Target, cysteine desulfurase from an unclassified Lactobacillus: MLKEVNTIKGDDKSYRVNKNIKRYSLTDVGFAKTKRGNFVMQRSLDPMDPYTAKKKLKIAIDGDLKLLDMSTTDASGLRAIDIFKNTGDKEAIEQYHFLINNLLDREILEIDE

Starting antibody Fv (heavy chain H:, light chain L:, each numbered sequentially; target residues have no prefix): VH: QVQLVQSGAEVKKPGESVKVSCKASGYTFTNDFMHWVRQAPGQGLEWMGWISLNNGKTQYNEKFKGRVTITADKSTSTAYMELSSLRSEDTAVYYCARQDNFQLYWGQGTTVTVSS VL: DIQMTQSPSSLSASVGDRVTITCKASQNIYNNLAWYQQKPGKAPKLLISSADLWHSGVPSRFSGSGSGTDFTLTISSLQPEDFATYFCQQSLKSPLTFGQGTKVEIK

A model of the two together, with the target as the first chain:
Amino acid sequence: MLKEVNTIKGDDKSYRVNKNIKRYSLTDVGFAKTKRGNFVMQRSLDPMDPYTAKKKLKIAIDGDLKLLDMSTTDASGLRAIDIFKNTGDKEAIEQYHFLINNLLDREILEIDE
Amino acid sequence: QVQLVQSGAEVKKPGESVKVSCKASGYTFTNDFMHWVRQAPGQGLEWMGWISLNNGKTQYNEKFKGRVTITADKSTSTAYMELSSLRSEDTAVYYCARQDNFQLYWGQGTTVTVSS
Amino acid sequence: DIQMTQSPSSLSASVGDRVTITCKASQNIYNNLAWYQQKPGKAPKLLISSADLWHSGVPSRFSGSGSGTDFTLTISSLQPEDFATYFCQQSLKSPLTFGQGTKVEIK
Repeated sequence: MLKEVNTIKGDDKSYRVNKNIKRYSLTDVGFAKTKRGNFVMQRSLDPMDPYTAKKKLKIAIDGDLKLLDMSTTDASGLRAIDIFKNTGDKEAIEQYHFLINNLLDREILEIDE
Repeated sequence: QVQLVQSGAEVKKPGESVKVSCKASGYTFTNDFMHWVRQAPGQGLEWMGWISLNNGKTQYNEKFKGRVTITADKSTSTAYMELSSLRSEDTAVYYCARQDNFQLYWGQGTTVTVSS
Repeated sequence: DIQMTQSPSSLSASVGDRVTITCKASQNIYNNLAWYQQKPGKAPKLLISSADLWHSGVPSRFSGSGSGTDFTLTISSLQPEDFATYFCQQSLKSPLTFGQGTKVEIK
């Protein structure tokens, strides 16, 4: 659900859309556009399986660049999972952090403290 | 933007091998997977396999397993596809395609003609 | 393997027509479907991802819909530059598989 502040299942950090966000930054990182004008990005959290990825990151930002939705999902893209619970998820957690840090560095997201 | 530049056209005889290169340039946000897809004249697209440019691991379409070898040189951001024991039905345009957001961004294609 | 079946294999249409192309998957792929446009002698170009998401720079006359096994690409008002071959591709699992293509020709 698109909200001002969002946190994925099991994470202790929350995020919001960066106050300095620019539309071209979303295009640069490959967000696609919905029929309603929202922006969506989906990435694999499995560096060894580009399509049958067991875990995916989904990020949505509304068309007014105010609201954020975030989730980590299974391979279907539909069922939320907690990547922090499994000892085998170290690679998924590292990949998640790389993705989030890139979005922070590009002023797309910011940490909600 | 990622730009993919492939090596030039090749003419081969049956039984020979061909090696096509694909040099990637530009920024990639999340994934360094390179796919190879071919298209015979007047035909559809056929996926051959992928390689991770990060660690060199591969997966092949079973149809081509044993004849196709995909490699990469991480220092030059270049992937290679070698197809051995060529037959006339291997005549096709061969594309490399970079994966981003589960979608493909394609090179210009390399025409390989196999004729006796 | 997941088979992708497009229909029709070709069609003729006039500028301004509404064009509909369908794609059926042999098993549930949820929304993991992309549409590409390919003009003669050119590489495919991404139009739609995740069944209904627009890639940057794609005109709004292109739209995708569907989920599960049945998917549709619609061009609401065909333009001269839209005469091309269109392919669907499932993005759920390897091996990647494509529809056989739909050639859209001028009437």

All structures and outcomes here are model predictions, untested by experiment.

## Mutant 1

The edits are H:Phe33Gln, H:Phe102Ile, L:Tyr30Met and L:Lys93Trp. Originally, H:Phe33 touches Pro47 and Pro50, H:Phe102 lies against Gln42, Arg43, Ser44 and Lys56, L:Tyr30 meets Ser76, and L:Lys93 meets Thr52. Following these edits, the target is predicted to be bound worse than by the template (the best design so far).

H:Ile102 only grazes Gln42 and Lys56, and H:Gln33 loses Pro47. Reduced aromatic packing is a likely cause.

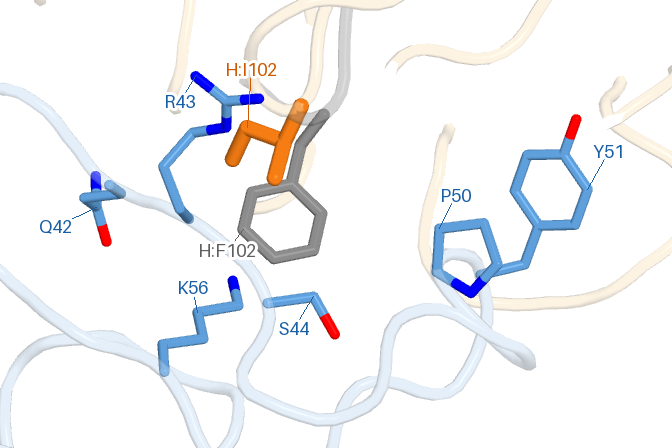
H:Phe102Ile, with the old side chain gray, the new one orange, and target residues including Gln42 and Lys56 blue. These views use one predicted model apiece and draw its polar contacts as dashes; the description keeps to bonds found in a majority of the models.

## Mutant 2

H:Lys57Arg replaces a lysine resting on Met48. For this edit, the model expects binding to hold, and the template stays.

Arginine keeps both the positive charge and the Met48 contact, which probably explains the tie.

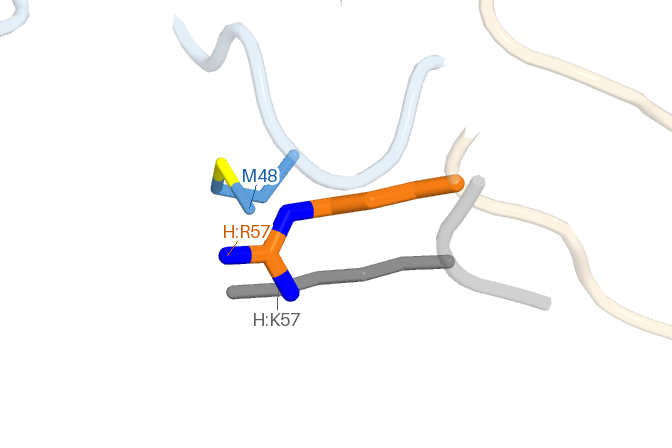
H:Lys57Arg beside target Met48.

## Mutant 3

The edits are H:Asn55Tyr, H:Asn101Trp, H:Leu104Trp and L:Ser91Leu. H:Asn55 touches Met48, H:Asn101 hydrogen-bonds to the Gln42 backbone, and L:Ser91 contacts Tyr51, which H:Leu104 only brushes. Given these edits, the mutant is expected to fall short of the template in binding.

H:Trp101 meets Met41 and Arg43 without the backbone bond, and the H:Asp100 salt bridge to Arg43 disappears. Added bulk may not repay these polar losses.

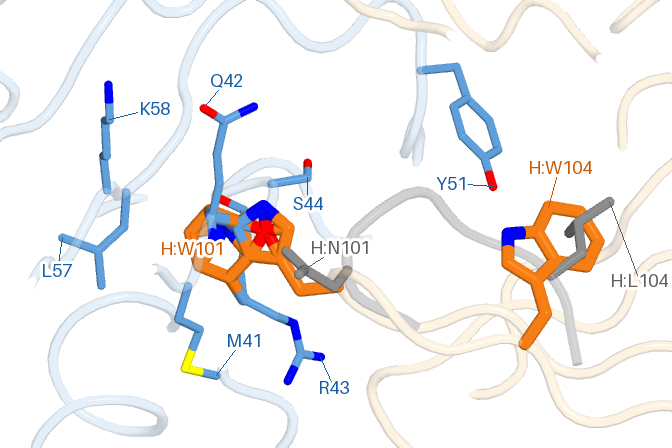
H:Asn101Trp and H:Leu104Trp with target Met41, Gln42, Arg43 and Tyr51.

## Mutant 4

L:Trp54Gln replaces a tryptophan lying along Lys33, Thr34 and Lys35. Against the template, predicted binding is a tie, and the edit is not kept.

Glutamine loses the packing but preserves a backbone-to-backbone hydrogen bond with Lys33. The ring may add little, or gains elsewhere may compensate.

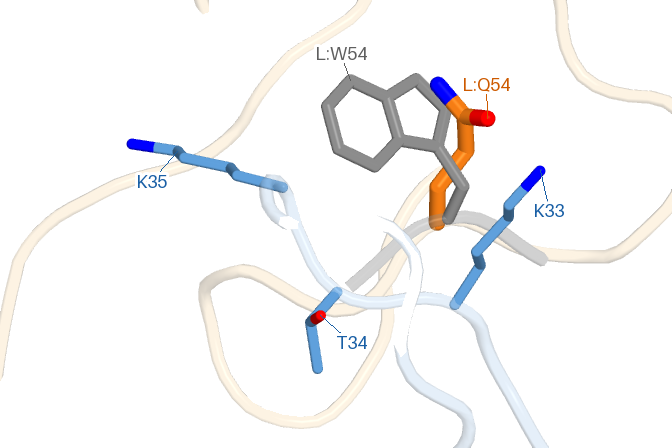
L:Trp54Gln beside target Lys33, Thr34 and Lys35.

## Mutant 5

The edits are H:Asp100Phe, L:Leu92Phe and L:Lys93Asn. H:Asp100 forms a salt bridge with Arg43, L:Leu92 skims Tyr51 and Thr52, and L:Lys93 rests on Thr52. Following these edits, the target is predicted to be bound better, and this mutant becomes the template.

The salt bridge goes, and the new contacts are faint: H:Phe100 with Asp28, L:Phe92 with Tyr51, Thr52 and Ala75, and L:Asn93 with Tyr51. They do not explain the gain.

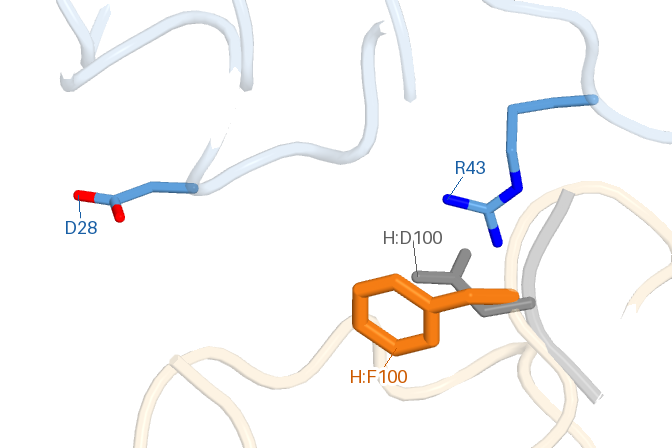
H:Asp100Phe near target Asp28 and Arg43.

## Mutant 6

L:Asn32Asp changes a residue that now hydrogen-bonds to Thr52. For this edit, the model expects binding to rise, and it is carried forward.

Aspartate keeps that bond and adds a salt bridge with Lys56. Matching the lysine's charge with almost no change in size is the likely benefit.

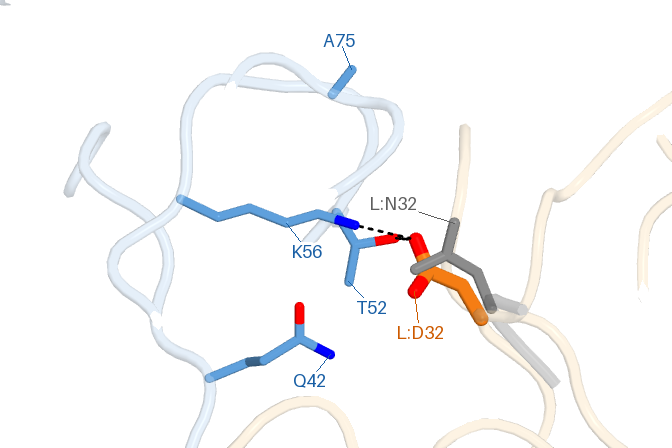
L:Asn32Asp with target Thr52 and Lys56.

## Mutant 7

The edits are H:Phe29Leu, H:Asn31Asp, H:Asn55Met and L:Ser91Leu. H:Phe29 contacts Arg43, Leu99 and Asn102, H:Asn31 touches Phe98, H:Asn55 grazes Met48, and L:Ser91 shares a backbone hydrogen bond with Thr52. Given these edits, the mutant is expected to surpass the template in binding, and replaces it.

H:Met55 settles against Met48, and L:Leu91 adds Tyr51 packing while keeping the backbone bond. H:Leu29 loses Leu99, and H:Asp31 leaves Phe98. The new hydrophobic contacts may outweigh these losses, though no edit can be credited alone.

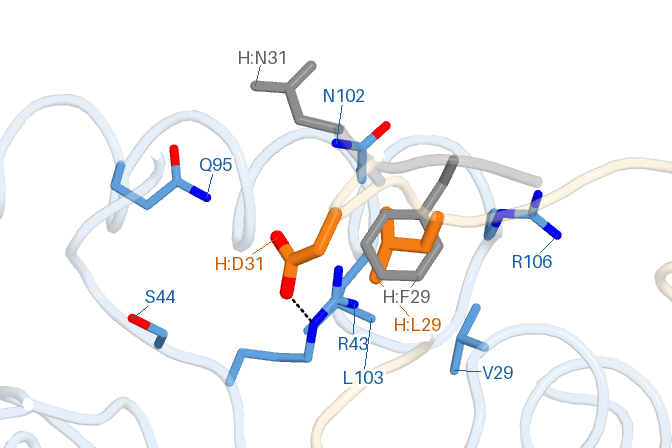
H:Phe29Leu and H:Asn31Asp near target Arg43 and Asn102.

## Mutant 8

L:Asn93Arg alters a residue in marginal contact with Tyr51 and Ala53. In predicted binding, the advantage goes to the template.

Arginine touches the same residues just as lightly, so the contacts leave the decline unexplained.

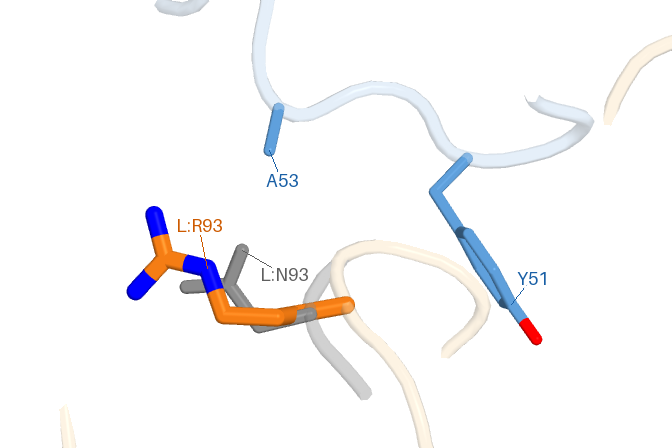
L:Asn93Arg beside target Tyr51 and Ala53.

## Mutant 9

The edits are H:Phe102Thr, L:Asn93Ile and L:Ser94Ile. H:Phe102 covers Gln42, Arg43, Ser44, Thr52 and Lys56, L:Asn93 skims Tyr51 and Ala53, and L:Ser94 hydrogen-bonds to Tyr51. Following these edits, the target is predicted to be bound far worse than by the template.

H:Thr102 gains a backbone hydrogen bond to Tyr51 but loses the ring's packing, and L:Ile94 lacks serine's bonding hydroxyl. Both losses plausibly contribute.

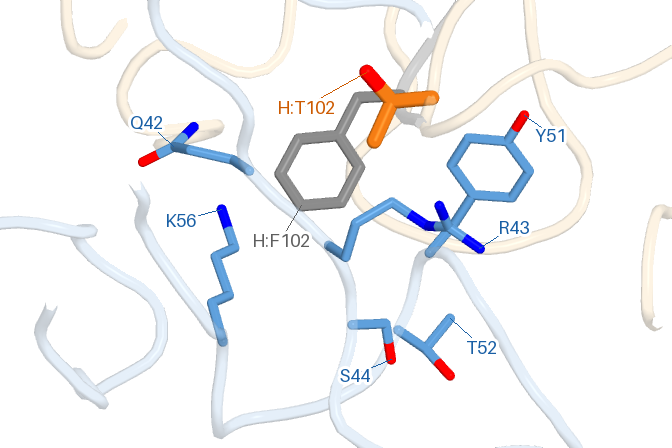
H:Phe102Thr among target Gln42, Arg43, Tyr51 and Lys56.

## Mutant 10

H:Gln99Leu replaces a glutamine that touches Pro50 and hydrogen-bonds to its backbone. For this edit, the model expects binding to fall sharply.

Leucine lies against Pro50 and Tyr51 but cannot make that bond, and H:Trp50 loses its own bond to Tyr51. The glutamine amide probably helps position this target loop.

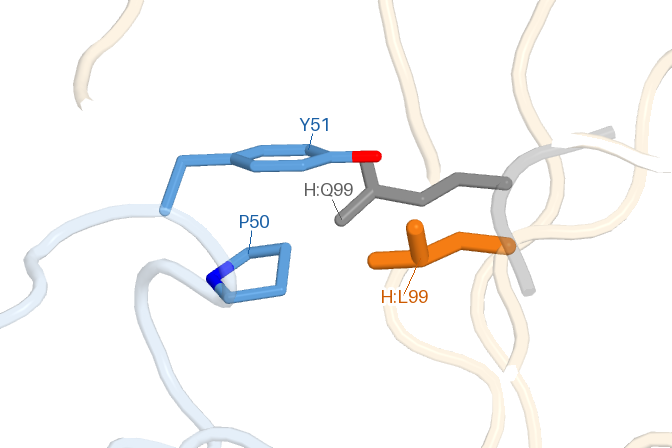
H:Gln99Leu beside target Pro50 and Tyr51.

## Mutant 11

The edits are H:Lys57Phe, H:Phe100His, H:Phe102Asp and L:Tyr30Leu. H:Lys57 hydrogen-bonds to the Met48 backbone, H:Phe100 now rests on Val29 and Gly30, H:Phe102 covers the patch around Gln42, and L:Tyr30 meets Ser76. Given these edits, the mutant is expected to bind less well than the template.

H:His100 and L:Leu30 retain their partners, but H:Phe57 loses the hydrogen bond and H:Asp102 merely brushes Thr52. The missing ring at H:102 is again a suspect.

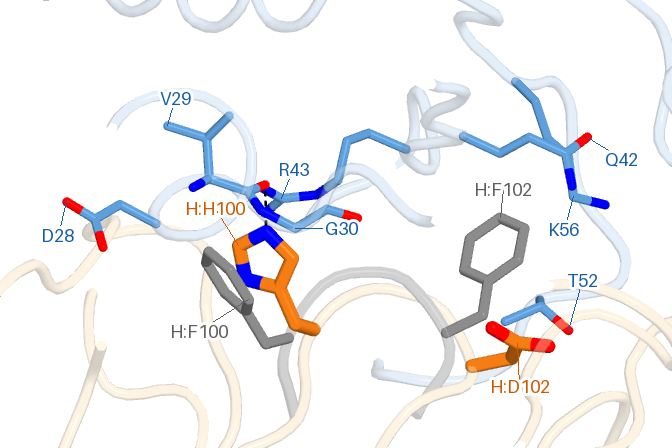
H:Phe100His and H:Phe102Asp with target Val29, Gly30, Gln42 and Thr52.

## Mutant 12

The edits are L:Asp32Asn, L:Leu91Glu and L:Phe92Leu. L:Asp32 pairs with Lys56, L:Leu91 and L:Phe92 form backbone hydrogen bonds with Thr52, and L:Phe92 also bonds to Ala53. In predicted binding, the template has a large advantage.

L:Asn32 reduces the salt bridge to a hydrogen bond, while L:Glu91 and L:Leu92 keep only glancing contacts. Losing both the charge pair and the backbone pairing probably loosens the light chain's hold.

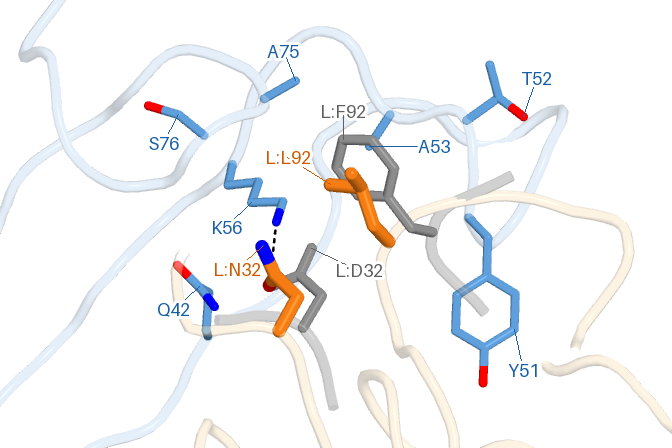
L:Phe92Leu and L:Asp32Asn near target Thr52, Ala53 and Lys56.

## Mutant 13

The edits are H:Asp31Asn, H:Gln99His, H:Phe100Asn and L:Asp32Asn. H:Asp31 grazes Arg43, H:Gln99 bonds to Pro50, H:Phe100 covers Val29 and Gly30, and L:Asp32 engages Thr52 and Lys56. Following these edits, the target is predicted to be bound much more weakly than by the template.

H:Asn31 meets Phe98, H:His99 Tyr51 and H:Asn100 Arg43, while L:Asn32 hardly reaches Lys56. The lost Pro50 bond and salt bridge are likely causes, consistent with mutants 10 and 6.

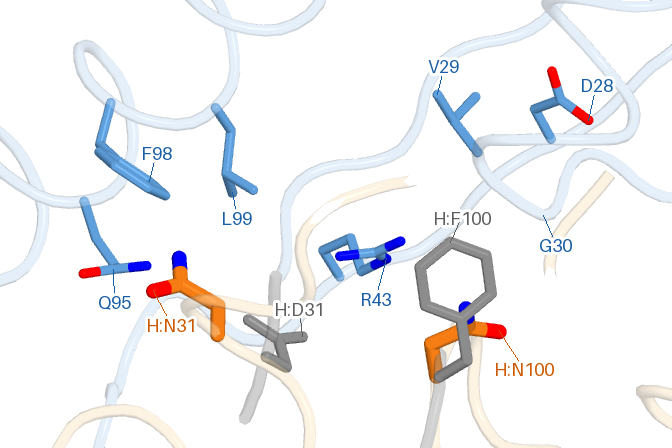
H:Phe100Asn and H:Asp31Asn with target Val29, Gly30, Arg43 and Phe98.

## Mutant 14

The edits are H:Met55Ile, H:Gln59Tyr and L:Leu53Tyr. H:Met55 touches Met48, H:Gln59 hydrogen-bonds to Tyr51, and L:Leu53 sits against Ala32, Thr34 and Val40. For these edits, the model expects binding to drop steeply.

The mutant cannot be placed reliably on the target, so its contacts are unknown. Crowding by either tyrosine is only a guess.

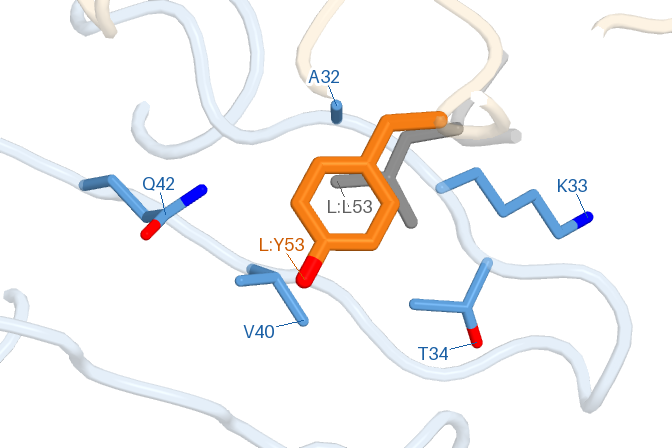
L:Leu53Tyr near target Ala32, Thr34 and Val40.

## Mutant 15

L:Asp32Ser replaces the aspartate engaging Thr52 and Lys56. Given this edit, the mutant is expected to fall short of the template in binding.

Serine keeps the Thr52 hydrogen bond but loses the salt bridge, again suggesting that charge matters here.

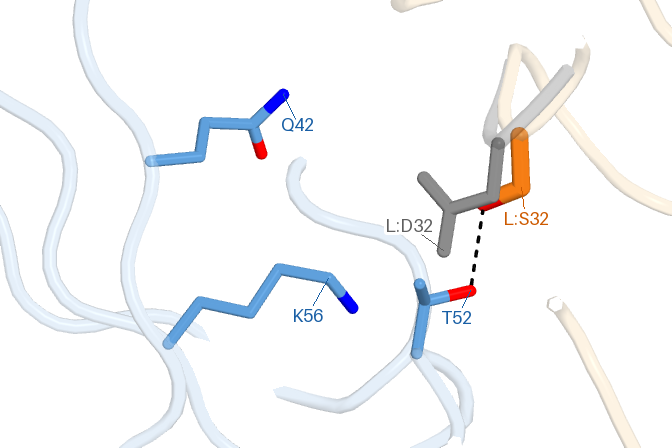
L:Asp32Ser with target Gln42, Thr52 and Lys56.

## What the target wants

The best design is mutant 7, which includes the edits of mutants 5 and 6 and is predicted to bind far better than the start, with a confidently modelled interface.

Final sequence: VH: QVQLVQSGAEVKKPGESVKVSCKASGYTLTDDFMHWVRQAPGQGLEWMGWISLNMGKTQYNEKFKGRVTITADKSTSTAYMELSSLRSEDTAVYYCARQFNFQLYWGQGTTVTVSS VL: DIQMTQSPSSLSASVGDRVTITCKASQNIYNDLAWYQQKPGKAPKLLISSADLWHSGVPSRFSGSGSGTDFTLTISSLQPEDFATYFCQQLFNSPLTFGQGTKVEIK

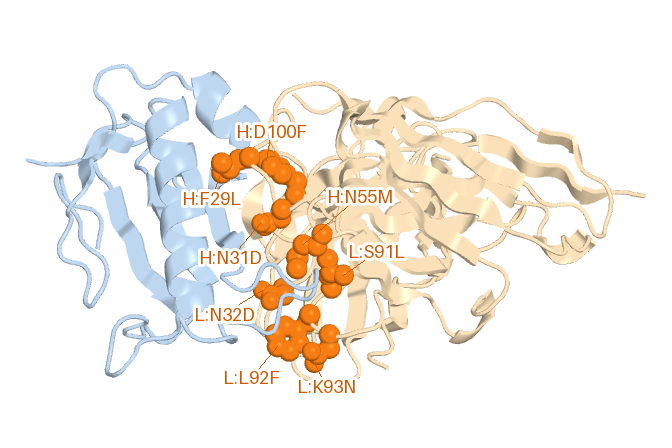
The final complex, with the target pale blue, the binder pale orange, and side chains that differ from the start as orange spheres.

The clearest predictions, from single edits, favor a negative charge at L:32 facing Lys56 and a glutamine at H:99 bonding to the Pro50 backbone.

Combined edits suggest keeping an aromatic ring at H:102, against Gln42, Arg43 and Ser44. They also favor hydrophobic residues at H:55, L:91 and L:92 along the Met48 to Ala53 loop, and at H:100 over Val29 and Gly30, though their individual shares are unresolved. In the final model, H:Trp50, H:Gln59 and L:Ser94 secure Tyr51 with hydrogen bonds.

The predictions disfavor neutralizing L:32, shrinking H:102, placing arginine at L:93, and giving up hydrogen bonds to the target loop in exchange for packing alone.